A binder for this site has to satisfy two kinds of chemistry at once: aromatic and aliphatic side chains that favor burial, and nearby charged and amide groups that need polar partners if they lose their water. The target is a four helix bundle protein from the Bacteroidota/Chlorobiota group, and the binder is a 71-residue minibinder.

Target sequence: MFLHFGTYTIMENEYDSFEDLWIWQEAMQICYEIYDCMKNCRDFKLRDQICDSSVSIPSNIAEGFELNTDRAFIRHLYISKGSGGELRTQLYVAIRQNYIPEIKGQQLVNRIKRLCAGIQNFITARKNNSHRKPT

Starting binder: DSAVEAFEAELAKMAVKLGLSLNDILGFIFRFLDRAEEVLLTSTEEERDAKIQEIYDQLAEEIEERARRRQ

Here is the predicted structure of the unmutated complex.
């Protein structure tokens, strides 16, 4: 799912903190649900990988925000999307191994897909604001 | 293709037309999709359209209220 807003612009520093960004809030909620789903999983290597990927998504959003330039924000948002792809891959493995109920696992996969689409919308908006060569 | 996709597009168009920020638009859209998915998983085919319409109506009202507060 992709949303396109034409030339609608997100102003740099429009928000006081990264905690105000919906993409960060959603990433944190997904992260909490991942920890809940995996807390009793005894495949410790997979659990650690999944949990690490789930934390990486909001961590990179926050880091990109704090670096306070469009270029840094865009770069870290791409890294967050990459972690989203990694997390989805790991969830498919967990579902196949019956570590997560199939319906719950598919709901999480779909939420991550929607989150990554939302992250892409932020990237696109920032690129539209910086279509000139950077200073 | 699905009714959910059509409602999603309508909410997005409304929010953009009313001048909401991208952050607000994404928040409303993701809430709609999450609630609609729950309806698809928990409701009969006969109940789904009415329940999804109700979710749309609630969020559309919230979008309009948010737009008024930004004036």
């Amino acid at each position: 799912m992709f949303l396109h807003f034409g030339t609608y612009t997100i102003m740099e520093n429009e928000y006081d903190s990264f905690e105000d960004l919906w993409i960060w809030q959603e990433a944190m909620q997904i992260c909490y649900e991942i920890y809940d789903c995996m807390k009793n999983c005894r495949d410790f290597k997979l659990r650690d990988q999944i949990c690490d990927s789930s934390v990486s998504i909001p961590s990179n959003i926050a880091e990109g925000f704090e670096l306070n330039t469009d270029r840094a924000f865009i770069r870290h948002l791409y890294i967050s999307k990459g972690s989203g792809g990694e997390l989805r891959t790991q969830l498919y493995v967990a579902i196949r191994q019956n570590y997560i109920p199939e319906i719950k696992g598919q709901q999480l996969v779909n939420r991550i897909k929607r989150l990554c689409a939302g992250i892409q919308n932020f990237i696109t908006a920032r690129k539209n604001n910086s279509h000139r060569k950077p200073t | 293709d699905s009714a959910v996709e059509a409602f999603e597009a309508e909410l997005a168009k409304m929010a953009v037309k009313l001048g909401l920020s991208l952050n607000d638009i994404l928040g409303f859209i993701f809430r709609f999709l999450d609630r609609a998915e729950e309806v698809l998983l928990t409701s009969t085919e006969e109940e789904r359209d009415a329940k999804i319409q109700e979710i749309y109506d609630q969020l559309a009202e919230e979008i309009e209220e948010r737009a008024r507060r930004r004036q």

Every structure and binding outcome here comes from computation, not measurement. All swaps are in the binder, and each variant is compared with the parent sequence, the best design up to that point.

What happens when E8→Q, N23→G, L26→I and F30→L are made together?

Predicted binding is greatly reduced, and no reliable bound structure emerges. In the parent sequence, binder N23 on helix 2 hydrogen-bonds to the backbone of target D20 and W22, while binder L26 and F30 lie against that tryptophan. Glycine has no side-chain amide and tends to loosen helices, making it a plausible culprit among the four.

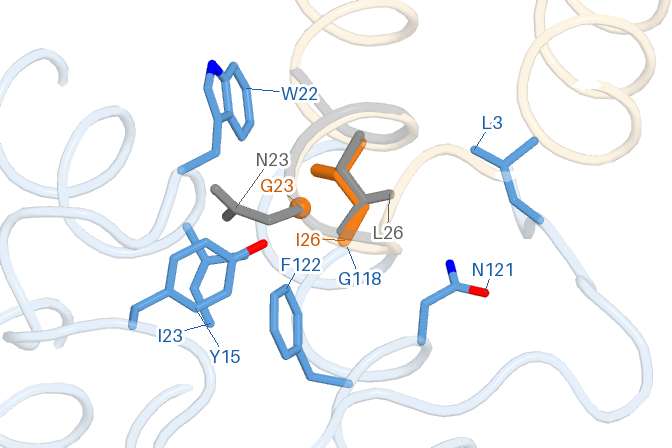
N23→G and L26→I are laid onto the parent's pose near target Y15, W22 and F122, with old side chains gray, new ones orange and target residues blue. Each close-up shows one of several predicted models, with close polar atoms joined by dashes; the text goes by what most predictions agree on, which may be fewer bonds.

How does a variant with S21→V and L33→F fare?

It comes out far behind in the prediction, with its placement uncertain. Binder S21, in a loop, hydrogen-bonds to target Y15, and valine lacks its hydroxyl. Binder L33 rests against target R114, where a rigid ring may fit poorly.

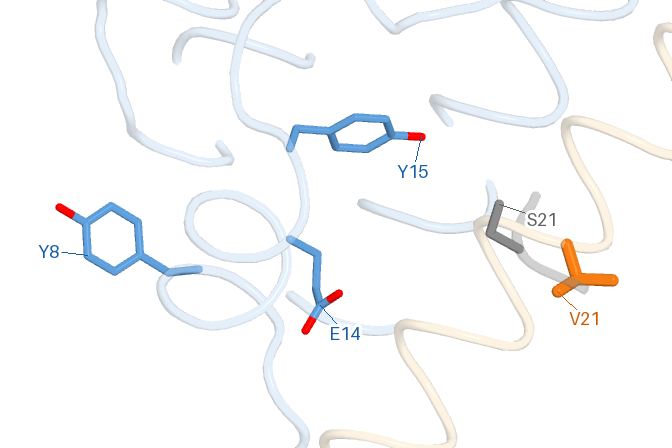
S21→V is shown with target Y8, E14 and Y15.

Do G19→Y and F30→W help or hurt?

The pair is expected to hurt badly, and the complex cannot be modelled with confidence. Binder G19 makes no lasting target contact, but its loop may need glycine's flexibility. Binder F30 fits against target W22 and R114, where tryptophan could be too bulky.

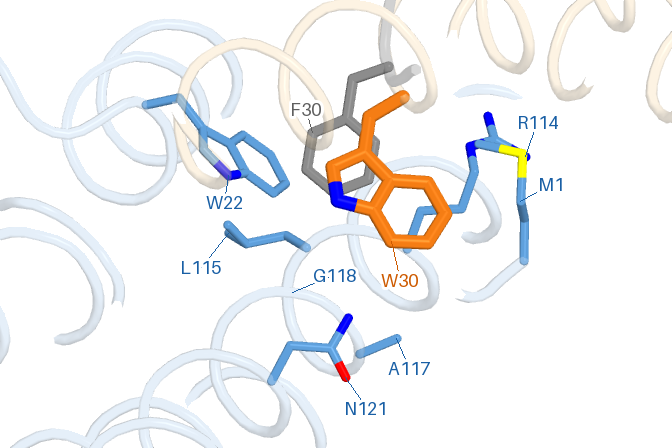
F30→W is shown with target W22, R114 and G118.

What follows from E37→F and L41→K on helix 2?

Predicted binding is reduced, with no trustworthy pose. Phenylalanine cannot keep binder E37's salt bridge to target R114 or its hydrogen bond to target N110. Lysine, replacing a leucine against target Q107, may also bring unwelcome positive charge near the target's arginines.

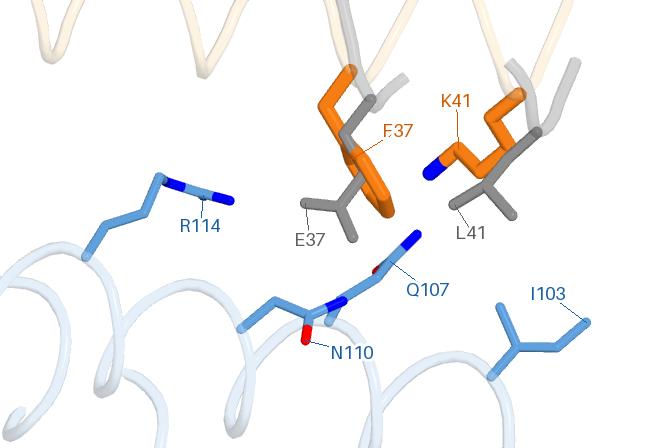
E37→F and L41→K appear beside target Q107, N110 and R114.

What is the effect of A12→V with D34→N?

Predicted binding is improved, and this variant becomes the parent sequence. On helix 1, binder A12 only grazes target L3, whereas valine packs against target F5. Binder D34 pairs with target R114 but sits near the negative target E26. Asparagine hydrogen-bonds to both and contacts target R111. Better packing, relief of repulsion or both may outweigh a lost backbone hydrogen bond between binder L20 and target Y8.

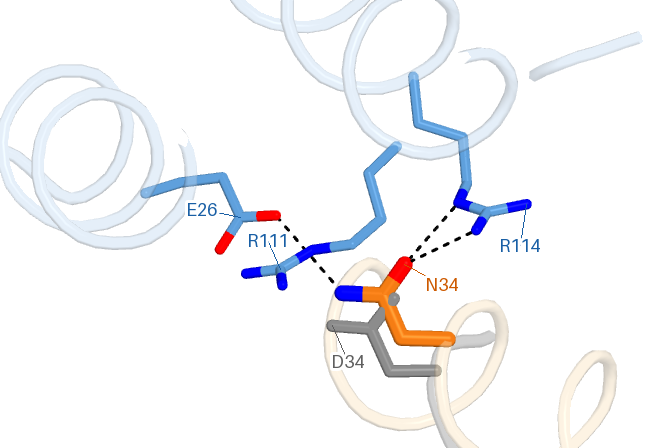
D34→N is shown with target E26, R111 and R114.

Where do L22→W, G27→Y, L33→I and E37→Q leave the design?

It falls far behind in the prediction and has no dependable pose. Binder L22 touches target I10 and N121, and binder G27 brushes target W22, so large rings may crowd this end of helix 2. Glutamine also gives up the charge that pairs with target R114.

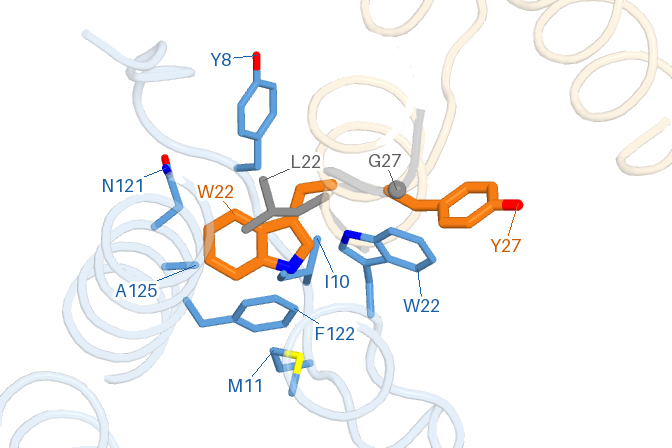
L22→W and G27→Y are laid onto the parent's pose near target I10, W22 and N121.

How do E37→H and E38→Q affect the design?

They are expected to hurt. Binder Q38 gains a hydrogen bond to target Q107, but binder H37 merely leans on target R114, without the former salt bridge or the hydrogen bond to target N110. The losses seem to outweigh the gain.

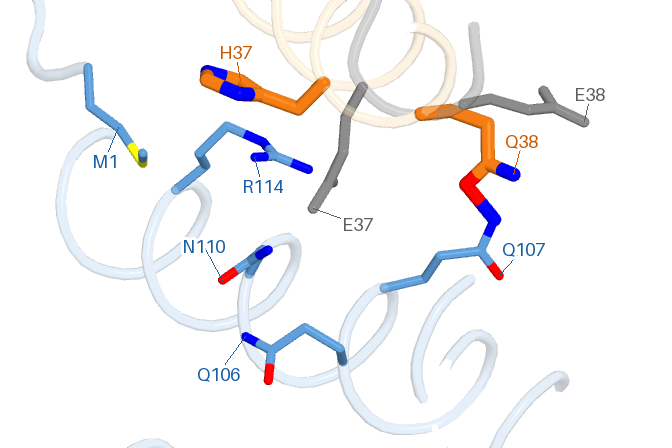
E37→H and E38→Q appear beside target Q107, N110 and R114.

What about E8→R, L22→W, G27→L and L33→D?

Predicted binding is sharply reduced, and the new contacts cannot be read reliably. Binder E8 hardly touches the target, which points suspicion toward helix 2. Added bulk near target N121 and W22 may obstruct the fit, while aspartate, a poor helix former, offers target R114 less packing surface than leucine.

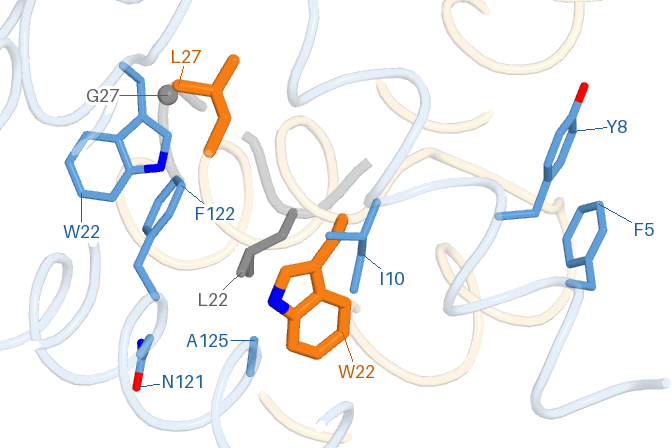
L22→W and G27→L are shown with target I10, W22 and N121.

Does pairing V16→M with E37→W put a variant ahead or behind?

It lands far behind in the prediction, without a convincing bound arrangement. Binder V16 sits against target Y8, and methionine is longer and more flexible. Tryptophan removes the carboxylate serving target N110 and R114, a likely contributor.

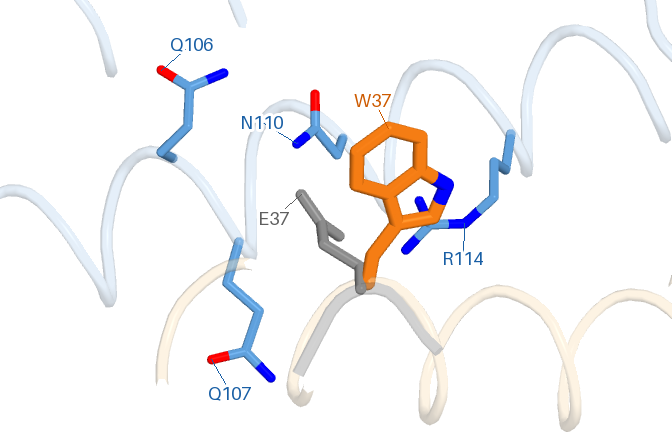
E37→W is shown with target Q107, N110 and R114.

What results from N23→M and L41→N?

Predicted binding is greatly reduced, leaving the pose unresolved. Methionine cannot reproduce asparagine's hydrogen bonds to the backbone of target D20 and W22. Meanwhile, binder L41, which now rests on target I103, gives way to a polar amide. Either loss could matter.

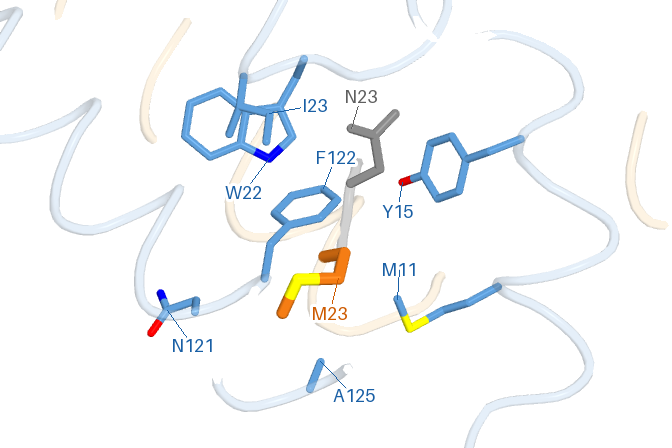
N23→M appears among target Y15, W22 and F122.

And if G27→L accompanies L41→N instead?

This pair is expected to hurt severely too, and again no pose is credible. Leucine may not fit where binder G27 skims target W22, and asparagine is a poor match for target I103. Since L41→N is never tried alone, its share is unknown.

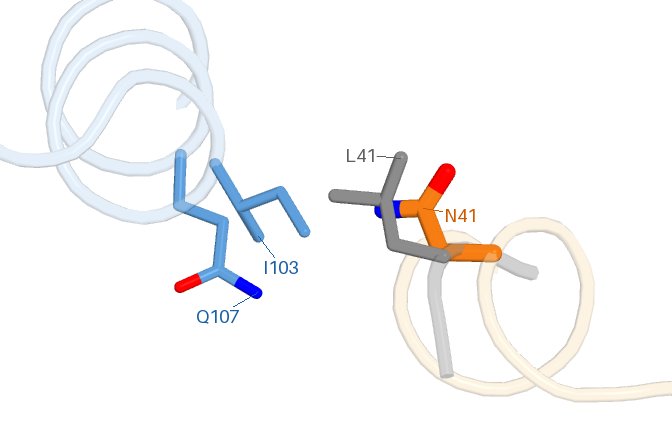
L41→N is shown with target I103 and Q107.

How does a variant carrying E8→A, K17→E, N34→D and E61→A compare?

It comes out behind in the prediction. Binder positions 8, 17 and 61 have little or no target contact before or after. Binder D34 forms salt bridges with target R111 and R114, but trades the hydrogen bond to target E26 for a like-charge encounter. That repulsion may cost more than the bridges return, although the other swaps could contribute.

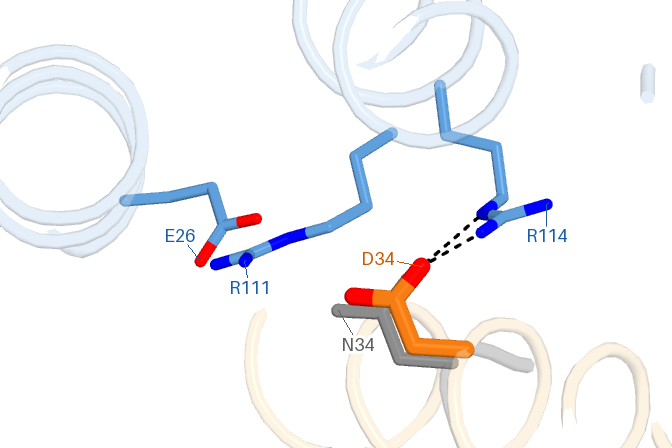
N34→D is shown with target E26, R111 and R114.

What do E8→A, V16→E, L26→V and L33→E do together?

They are expected to help, and all four enter the parent sequence. The contacts do not readily explain why: binder position 16 loses target Y8, and position 26 keeps target F122 but loses F5 and G118. The pose shifts, with binder F30 gaining target I23 and binder N23 no longer packing against target W22. Binder E33 lies against target R114 as leucine does, perhaps with better charge complementarity, though no salt bridge appears.

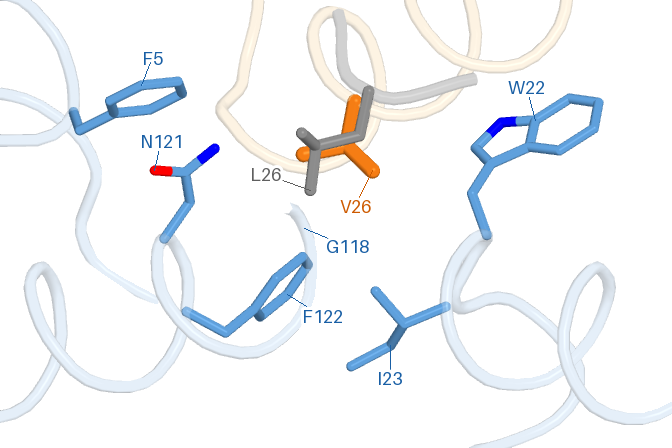
L26→V appears among target F5, G118 and F122.

What is the outcome of E16→D, E37→D, E38→N and L41→N?

Predicted binding is reduced. Contacts at binder positions 16 and 38 hardly change. Binder D37 keeps the salt bridge to target R114 but loses target N110, suggesting that reach matters as well as charge. Binder N41 only grazes target Q107, where leucine packs against it.

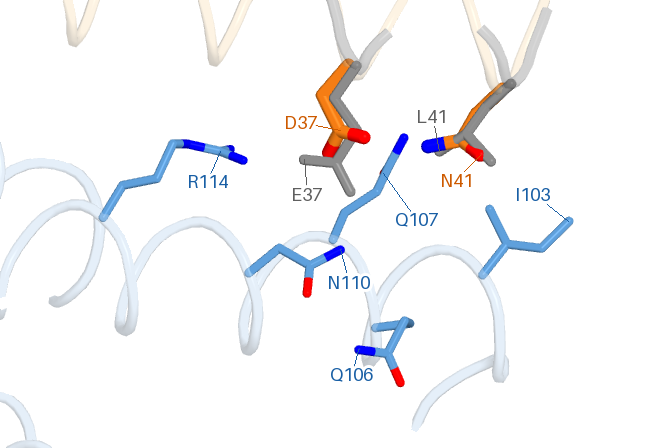
E37→D and L41→N are shown with target Q107, N110 and R114.

How does the design respond to I25→T and L41→V?

It comes out ahead in the prediction, and both swaps are carried forward. Binder I25 has no persistent contact in the parent sequence, whereas threonine packs against target F5 and Y8 and hydrogen-bonds to Y8. Its methyl and hydroxyl plausibly suit this partly polar aromatic patch. Binder V41 keeps the contact with target Q107, and binder E5, V12 and E16 gain packing against target M1, F5 and Y8, respectively. Neither swap can be credited alone.

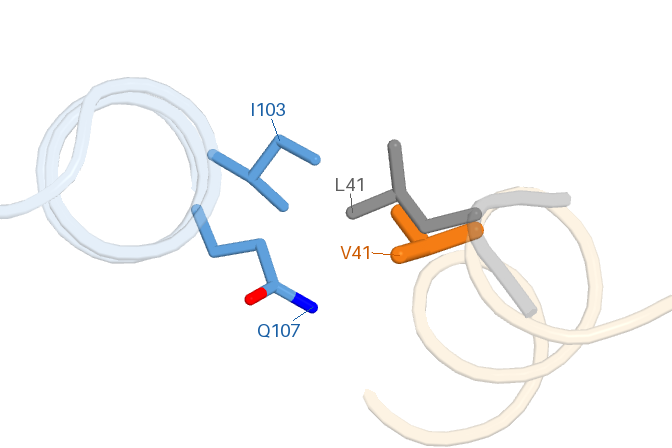
L41→V is shown with target I103 and Q107.

What happens with E33→L and E37→W?

Predicted binding is greatly reduced. Binder L33 adds contact with target M1, and binder W37 spreads across target Q106, Q107 and N110. This packing apparently cannot replace the lost salt bridge to target R114 and hydrogen bond to target N110. Binder V41 also loses target Q107.

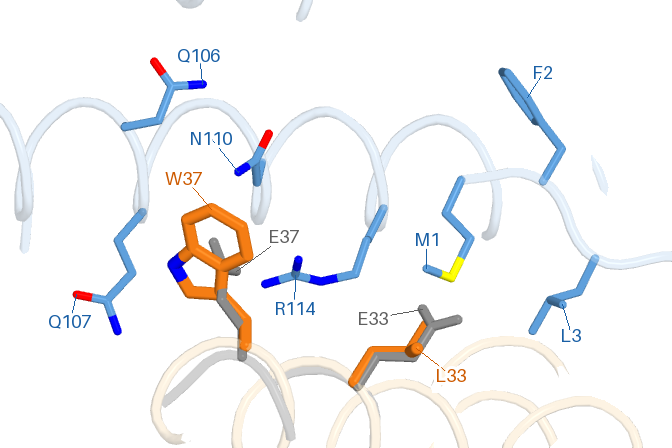
E37→W and E33→L appear beside target M1, N110 and R114.

What if E33→L and V41→L restore two starting leucines?

The variant comes out behind in the prediction. The leucines still touch target R114 and Q107, respectively, and binder F30 gains target R114. However, target Q107 loses its packing with binder E37 and its hydrogen bond with binder E38. Those losses, or the missing charge at binder position 33, may be responsible.

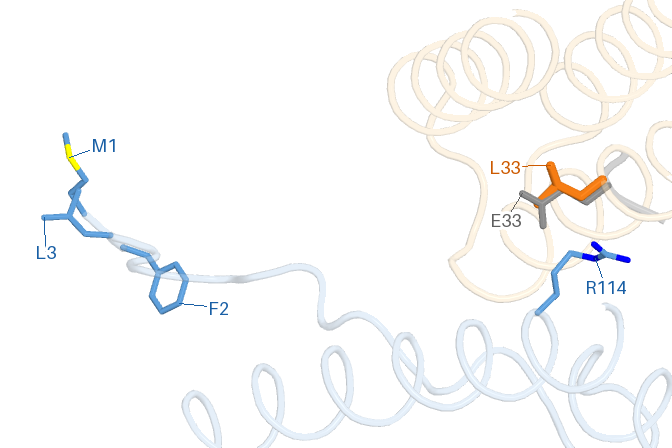
E33→L is shown with target M1, L3 and R114.

The best design overall is the variant that introduces I25→T and L41→V, and it also carries E8→A, A12→V, V16→E, L26→V, L33→E and D34→N. Its predicted binding is greatly improved over the start, and its interface is modelled with confidence.

Final binder: DSAVEAFAAELVKMAEKLGLSLNDTVGFIFRFENRAEEVLVTSTEEERDAKIQEIYDQLAEEIEERARRRQ

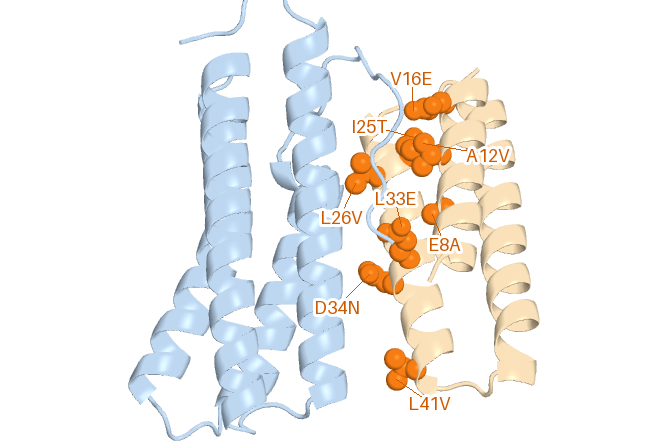
The whole final complex is shown with the target pale blue, the binder pale orange and side chains that differ from the start as orange spheres.

The predictions favor an interface carried by binder helix 2, with two kinds of chemistry along its length. Toward the target's aromatic F5, Y8, W22 and F122, they favor nonpolar binder L22, V26, I29 and F30, supported by V12 on helix 1. Small polar side chains supply hydrogen bonds here: binder S21 to target Y15, binder N23 to the target backbone, and binder T25 to target Y8.

Farther along, they favor glutamate at binder position 37, long enough to reach both target N110 and R114, and a neutral amide at binder position 34, between the opposite charges of target E26 and R114. Binder E33 lies against that arginine, while binder E38 and a compact V41 meet target Q107.

The predictions disfavor variants that enlarge binder G27 or L22, replace N23, F30 or E37, return aspartate to position 34, or make position 41 polar. Because every variant combines swaps, these preferences for single positions remain inferences.